# Fitting a minibinder to a psyllid Tprkb-like protein

A tyrosine on one of the target's helices was the most distinctive feature of this site, with several strands of the starting binder gathered around it. The target was the EKC/KEOPS complex subunit Tprkb-like from Psyllidae, and the binder was a 75-residue miniprotein.

Target sequence: MIDNIHQTPLENKSHIAYQVLLTNVKNTKQLRELIFANQLNCCLIKPKLIVDPWIVSVAANRALESELANTMITKSIYTETLYNLSSSKNISESLKQFSVQDDESDVLAMVITCDVTGEEMGNVIKQIEGNIVPIEKLKDIVDEKLVCKLHGINEKELKVSDLSNSVLAHMSYKEFK

Starting binder: MLTSRQIVLDAAAEGRVLSLVTLPDDKGEEKTLVMVEEGDKLLVFIFLKDSDEALGIYQFTKNSDGASVITPEVN

Folding the sequences together gives this model.
């Protein structure tokens, strides 16, 4: 596949979650308008909140499972993914926190699809006016202090776990609060 | 058959506990979250104080591409 596209086969084996990291994006407002108008099918996630792309893949798989089981609580698989990334049970707060806003220029684009060729993600990328960078550059963008604040992760916890495991644990705890 | 507590204790003895934290719920009651590595899986156990069985267990299953999947299980 294309060198800068991260892909994860989801548990049901028929869908893939594709992720591409972009910087210097100039048209984030237009992209959000296209998504709201159902003219662009993807999720645009704030890279500064993403410790590891596999966390996004976990959230996307949970969203797909909810869609297939008809148990989603938001209106689309992409809003469901944003909700699943959050430790908050508040839908609106979760979506606002994790979705890119009009004035942001770092974008993690994600698509969930049956398309194994990567063409669907390729068509999404064509509409984004920005620079594709290696997904490994997330480590340079992520704001780990903000991640800890949003998830309620404290210093004591990080003495015995790494941050991505802590994020997953807190995402799991959400439904038991 | 092992209880959730015994699974966690065995994991701790083998150095497979990846995260342990105690957090309050919305009512202020404390719950303990334990993340355990089990082969190619990560398990998150959620315990009430003194319970041998978890309120819930989330499972993340790595595949050949390194992805994990959340699979909630409830006792």
């Amino acid at each position: 596949m294309i060198d800068n596209i991260h892909q994860t086969p989801l548990e049901n084996k028929s869908h893939i979650a594709y992720q591409v990291l972009l910087t210097n994006v100039k048209n984030t407002k237009q992209l959000r308008e296209l998504i709201f108008a159902n003219q662009l099918n993807c999720c645009l996630i704030k890279p500064k909140l993403i410790v590891d792309p596999w966390i996004v893949s976990v959230a996307a798989n949970r969203a797909l499972e909810s869609e297939l089981a008809n148990t989603m609580i938001t209106k689309s698989i992409y809003t469901e993914t944003l909700y699943n990334l959050s430790s908050s049970k508040n839908i609106s707060e979760s979506l606002k926190q994790f979705s890119v806003q009009d004035d942001e220029s770092d974008v993690l684009a994600m698509v969930i699809t049956c398309d194994v060729t990567g063409e669907e993600m390729g068509n999404v990328i064509k509409q984004i006016e920005g620079n594709i960078v290696p997904i490994e550059k997330l480590k340079d963008i992520v704001d780990e202090k903000l991640v800890c604040k949003l998830h309620g992760i404290n210093e004591k916890e990080l003495k015995v776990s790494d941050l991505s495991n802590s994020v997953l644990a807190h995402m799991s705890y959400k439904e038991f609060k | 058959m092992l209880t959730s507590r015994q699974i966690v204790l065995d994991a701790a003895a083998e150095g497979r506990v990846l995260s342990l934290v105690t957090l309050p719920d919305d009512k202020g009651e404390e719950k303990t979250l334990v993340m355990v590595e089990e082969g190619d899986k990560l398990l998150v156990f959620i315990f009430l104080k003194d319970s041998d069985e978890a309120l819930g267990i989330y499972q993340f299953t790595k595949n050949s591409d390194g992805a994990s999947v959340i699979t909630p299980e409830v006792n």

That tyrosine, Y173, lay on a largely helical surface that also included the target's W54 and F176. All structures and outcomes here are model predictions, untested by experiment. Each variant was built on the running best and compared with it, and every substitution refers to the binder.

## 1. K62R

The binder's K62 sat in a loop and made no consistent contact with the target. Replacing it with arginine left computed binding about level, so the starting design remained the running best. The arginine formed a salt bridge with the target's D52 and lay against W54, but these plausible contacts brought no clear benefit.

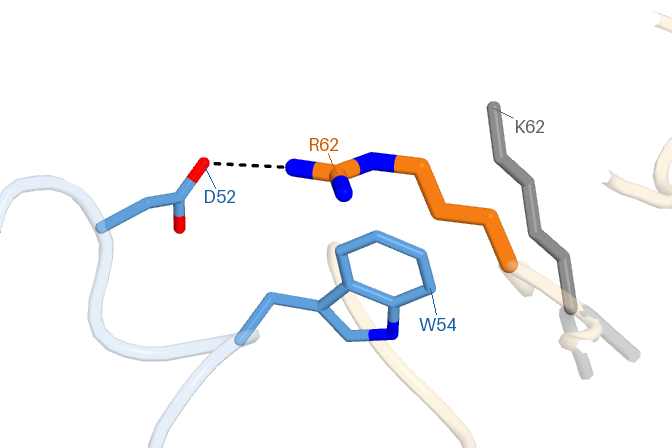
K62R near the target's D52 and W54, with the old side chain gray, the new one orange and target residues blue. Dashes in these pictures mark polar contacts in a single prediction; the description keeps to bonds found in a majority of the models.

## 2. S19N and T61N

The binder's S19, on strand 1, only grazed the target's E157, V160, S161 and S166, while T61 on strand 4 had no lasting contact. The pair produced a predicted gain and became the running best.

N19 hydrogen-bonded to the target's E157 and rested against S161, whereas the binder's N61 merely brushed E11 and W54. An amide reaching a carboxylate is the more obvious explanation, although neither substitution was tried alone.

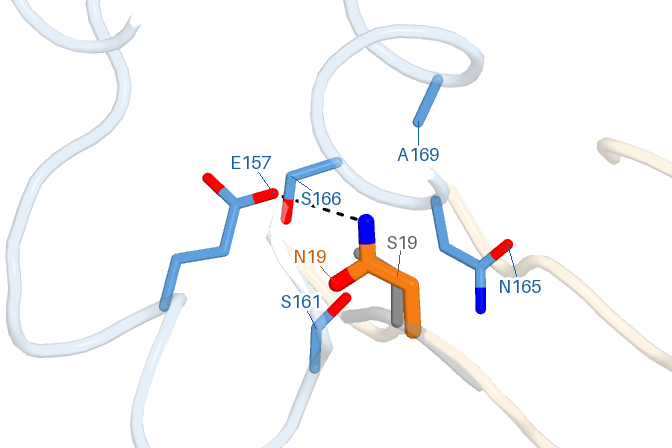
S19N beside the target's E157, S161, N165, S166 and A169.

## 3. L20E

L20, on strand 1, made only glancing contact with the target's V160. Glutamate here was predicted to be harmless but no improvement, and it was not kept. It found no regular partner, suggesting that this side chain contributed little to the interface.

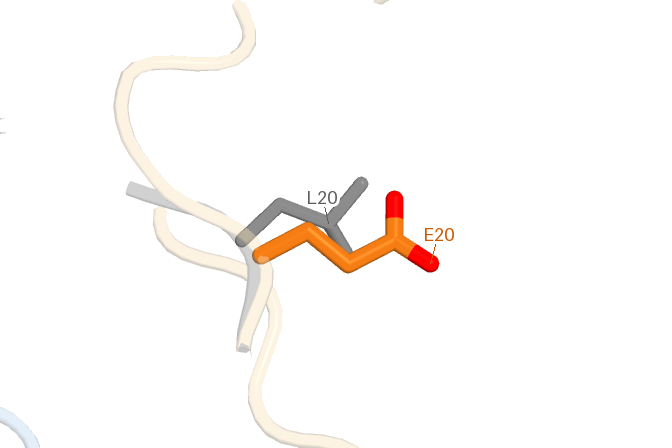
L20E, with no target residue close enough to be drawn.

## 4. M35L, L42R and A67E

M35 on strand 2 lay against the target's N165 and A169, L42 on strand 3 met W54, and A67 in a loop skimmed T8, P9 and W54. Computed binding fell sharply, and the variant was dropped.

The binder could no longer be placed reliably, so there were no new contacts to interpret. Introducing charges near the tryptophan may have been costly, but the loss of methionine could also have mattered.

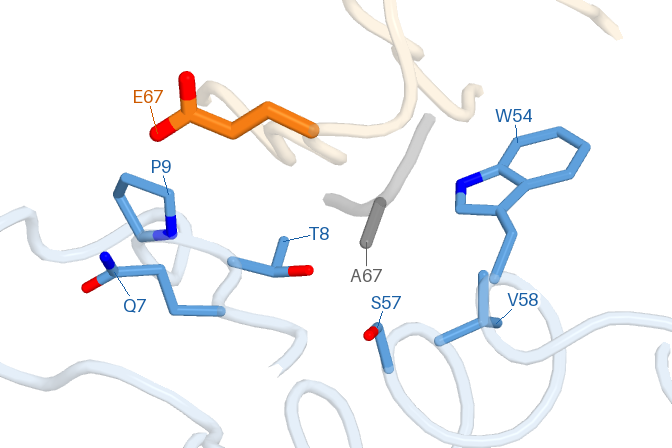
A67E, with the variant laid onto the earlier pose, near the target's T8, P9, W54, S57 and V58.

## 5. L33V

L33, on strand 2, touched the target's A169 and Y173. The calculation favored valine, and this variant became the running best.

V33 kept only the Y173 contact. Meanwhile, the binder's M35 and F60 both picked up the target's L168, and V69 lost touch with E11. A shorter side chain may have let the sheet settle closer to the helix, and valine's branched shape also suits a strand.

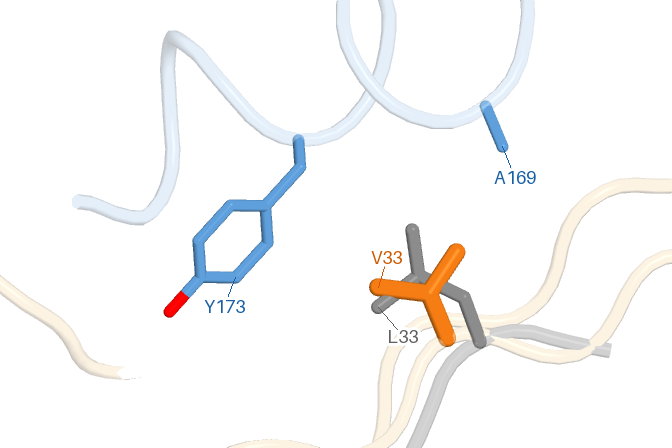
L33V next to the target's A169 and Y173.

## 6. L23M

L23, on strand 1, nestled against the target's H170 and Y173, and its backbone hydrogen-bonded to Y173. Methionine brought a predicted loss and was set aside.

M23 preserved all those interactions. Elsewhere, the binder's V33 reached A169 and its N61 hydrogen-bonded to E11, while N19 no longer lay snugly against E157. These changes offered no clear explanation, though leucine may simply have fitted better than the more flexible methionine.

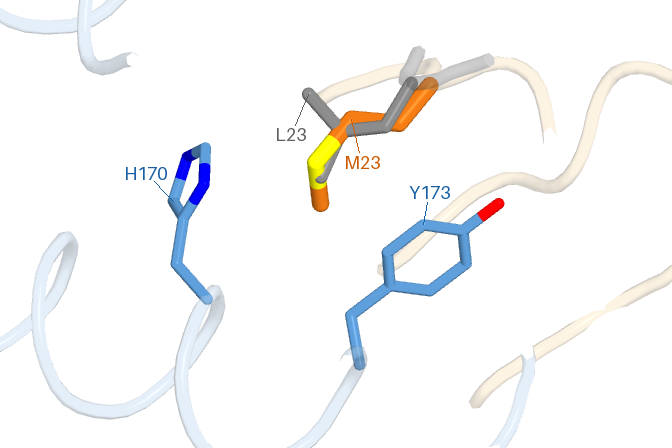
L23M beside the target's H170 and Y173.

## 7. L18H, G66H and V69M

L18 on strand 1 lightly touched the target's V160, S161 and N165, while the loop residues G66 and V69 had no stable partners. The combination was disfavored by the calculation and not retained.

H18 was as peripheral as the leucine, H66 grazed the target around P9 and W54, and M69 met the target's V58 and R62. The binder's S68 gained contact with E11, but N19 loosened against E157. Losing a flexible loop glycine might have offset the new contacts, though no single substitution could be blamed.

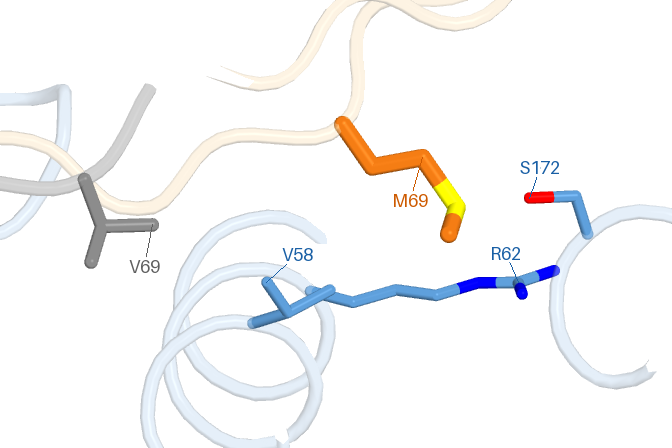
V69M, with the old binder laid onto the new pose, near the target's V58, R62 and S172.

## 8. A67P

The loop residue A67 had no persistent target contact in the running best. With proline there, computed binding was essentially unchanged, and alanine stayed. P67 leaned on the target's W54, and the backbone of the binder's L18 gained a hydrogen bond to S161. The loop apparently tolerated a rigid residue without profiting from it.

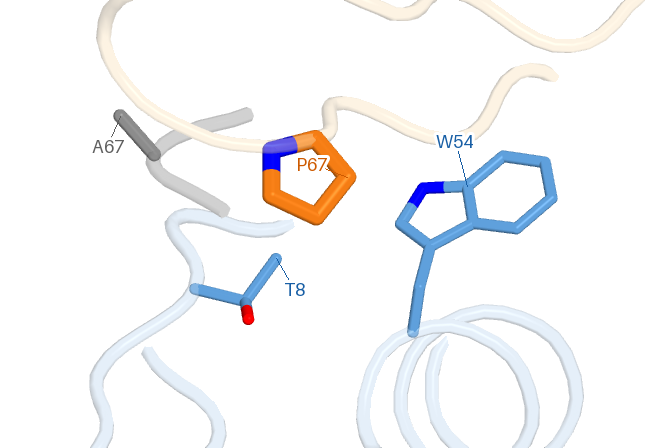
A67P, with the old binder laid onto the new pose, near the target's T8 and W54.

## 9. L23P

This substitution returned to the leucine that contacted the target's H170 and Y173 and made a backbone hydrogen bond to the latter. The predicted loss was large, so leucine remained.

P23 still touched Y173 but lost both H170 and the hydrogen bond. Farther along the binder, D25 lost its hold on Y173 and K177, and D26 lost its salt bridge with K89. A new hydrogen bond from N19 to S161 did not compensate. Proline lacks a backbone NH and fits strands poorly, so it probably disturbed this whole stretch.

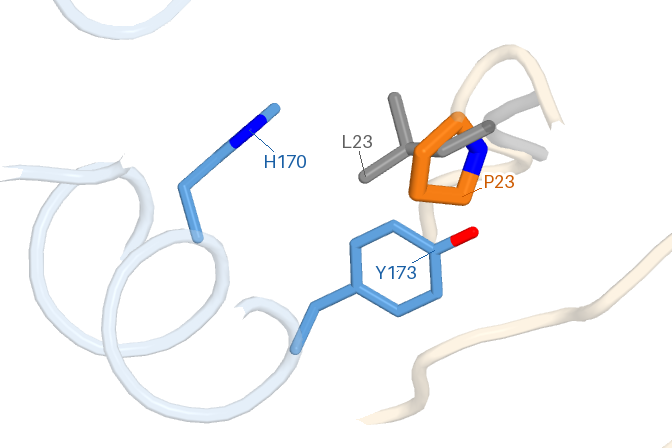
L23P beside the target's H170 and Y173.

## 10. V33H, L42Y and V69M

V33 rested on the target's Y173 and L42 on W54, while V69 had no regular contact. Together, the substitutions were predicted to be very harmful and were discarded.

The binder adopted another pose, with H33 touching the target's L168 and hydrogen-bonding to S172, Y42 meeting Y173 and F176, and M69 reaching V160 and S161. The larger rings at 33 and 42 may not have fitted the original interface.

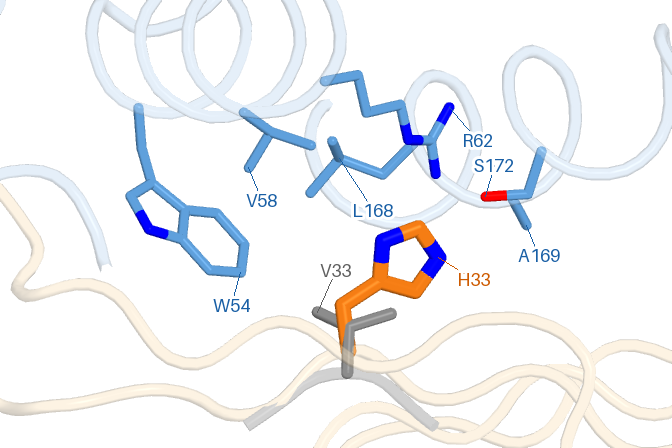
V33H, with the old binder laid onto the new pose, among target residues including L168, A169 and S172.

## 11. L23I, M35R and K62D

L23 held the target's H170 and Y173, M35 covered N165, L168 and A169, and K62 just reached W54. Computed binding went down steeply, leaving the running best in place.

The binder docked differently: I23 now contacted the target's W54 and N61, with a backbone hydrogen bond to W54, R35 met S172, and D62 brushed Y173. Arginine's charge seems ill suited to methionine's largely nonpolar patch, and aspartate could have repelled the target's D52, but these effects were not separated.

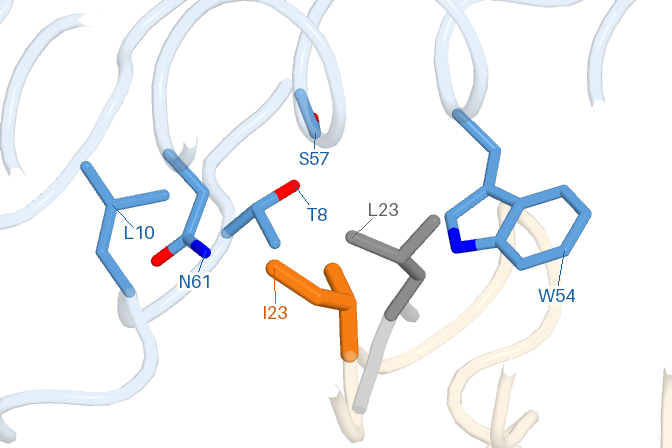
L23I, with the old binder laid onto the new pose, near the target's T8, L10, W54, S57 and N61.

## 12. F60P

F60, on strand 4, sat among the target's W54, V58 and L168. Proline was disfavored by the calculation and not adopted.

The pose shifted, placing P60 against Y173. The binder's K31 and Y58 lost their hydrogen bonds to the backbones of F176 and S172, respectively, and N19 eased away from E157. The substitution likely both vacated a hydrophobic patch and distorted the strand.

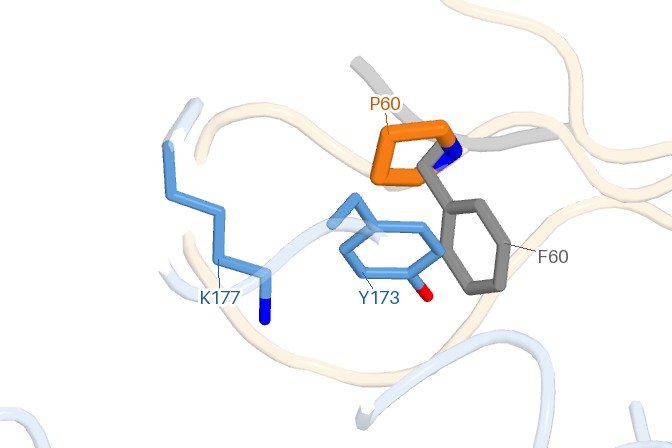
F60P, with the old binder laid onto the new pose, near the target's Y173 and K177.

## 13. I46G

I46, on strand 3, pressed against the target's Y173 and F176. Removing its side chain caused a large predicted loss, and isoleucine was retained.

G46 scarcely reached F176, and the binder's Y58 lost its hydrogen bond to the S172 backbone. New contacts from L18 to the target's S161 and from A67 to its V58 were no substitute. Glycine probably left a cavity beside the aromatic rings and may have weakened the sheet.

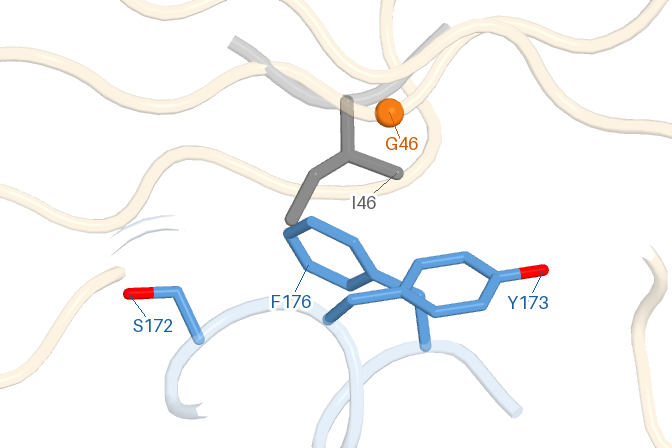
I46G near the target's S172, Y173 and F176.

## 14. N19L and F60W

N19 hydrogen-bonded to the target's E157 and touched S161, while F60 contacted W54, V58 and L168. Computed binding went down, and neither change was carried forward.

L19 spread over the target's E157, S161, S166 and A169 but lost the hydrogen bond. W60 kept the phenylalanine's partners. Either greasy bulk in a polar spot or crowding by the larger ring could account for the result.

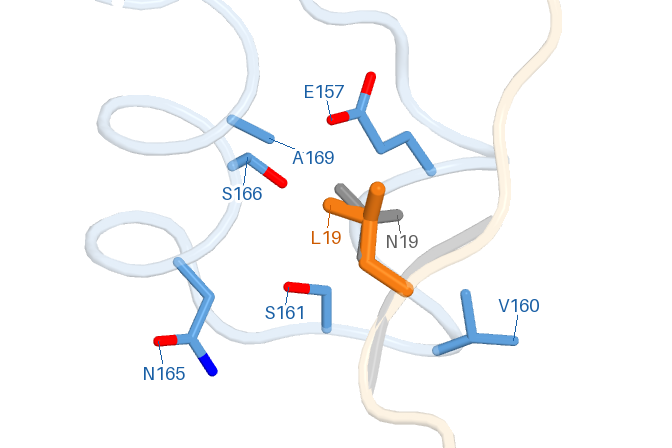
N19L among target residues including E157, S161, S166 and A169.

## 15. N19Y, L23F and G66V

N19 engaged the target's E157 and S161, L23 engaged H170 and Y173, and G66 had no settled contact. This set was predicted to be harmful and was left behind.

Y19 kept a hydrogen bond to E157 and additionally reached S166 and A169. F23 touched the same residues as leucine but lost the backbone hydrogen bond, while V66 skimmed T8, P9, E11 and W54. The bulkier residues may have displaced strand 1 or strained the loop.

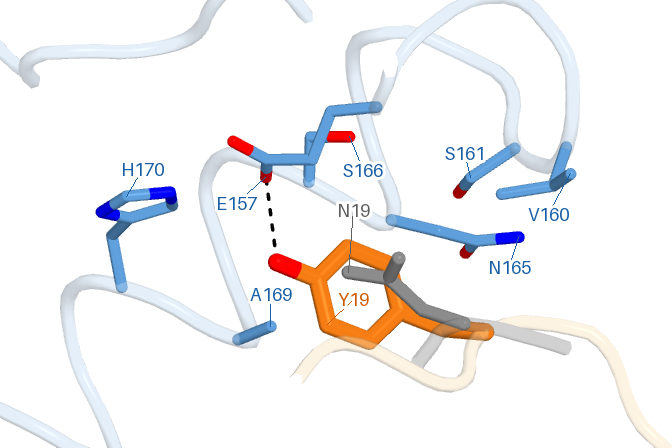
N19Y among target residues including E157, S161, S166, A169 and H170.

## 16. N61V and K62Y

The binder's N61 and K62 each made only faint contact with the target's W54. Replacing both gave a predicted loss, so the running best stood. V61 remained marginal, and Y62 lay against W54. The contacts did not explain the decline, though removing a positive charge near the target's D52 may have contributed.

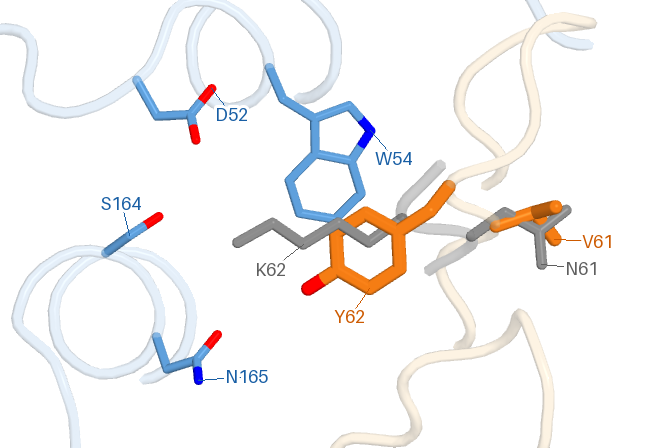
K62Y and N61V near the target's D52, W54, S164 and N165.

## 17. K62R, P72R and E73K

K62 grazed the target's W54, and neither P72 nor E73, on strand 5, had a steady partner. Computed binding went up, making this the running best.

The binder's R62 paired with the target's D52 and lay against W54, while R72 formed a salt bridge with E11 and K73 with E175. The binder's Y58 switched its hydrogen bond from S172 to E175, and the backbones of L18 and V69 gained hydrogen bonds to S161 and P9, respectively.

Charge matching probably helped, and removing proline may have freed the strand. K62R alone had been neutral in the starting design, which points toward the strand 5 changes or the combination without proving either.

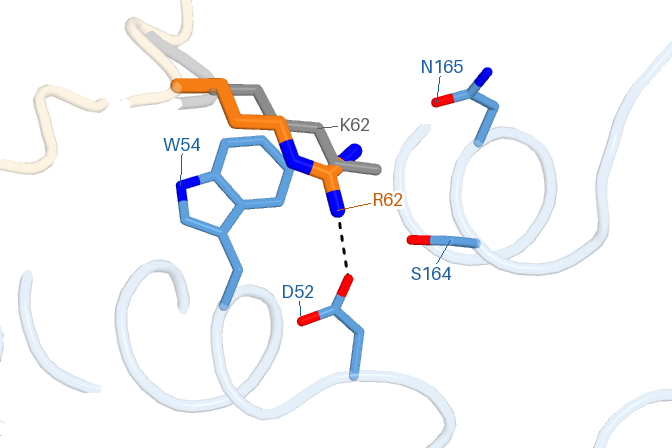
K62R near the target's D52, W54, S164 and N165.

## What the target wants

Variant 17 was the overall best, carrying S19N, L33V, T61N, K62R, P72R and E73K. It showed a large predicted gain over the start and a confidently modelled interface.

Final binder: MLTSRQIVLDAAAEGRVLNLVTLPDDKGEEKTVVMVEEGDKLLVFIFLKDSDEALGIYQFNRNSDGASVITRKVN

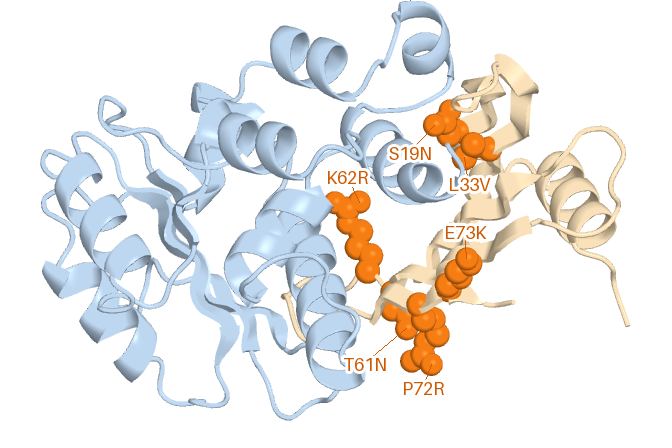
The final complex, with the target pale blue, the binder pale orange and side chains that differ from the start shown as orange spheres.

The predictions favored a close hydrophobic fit around the target's Y173 and F176: leucine at binder position 23, compact valine at 33 and isoleucine at 46. They also favored preserving the backbone hydrogen bonds from positions 23 to 25 to Y173. The binder's M35, L42 and F60 covered the neighboring surface from A169 and L168 to W54, although only F60 was changed alone.

Around that core, the favored combinations had polar partners: asparagine at 19 for the target's E157, and positive side chains at 62, 72 and 73 for D52, E11 and E175.

The calculations argued against proline at 23 or 60, glycine at 46 and even the mild change to methionine at 23. Combinations that put charges or larger rings into the core also fared poorly, and touching more target residues did not by itself raise predicted affinity.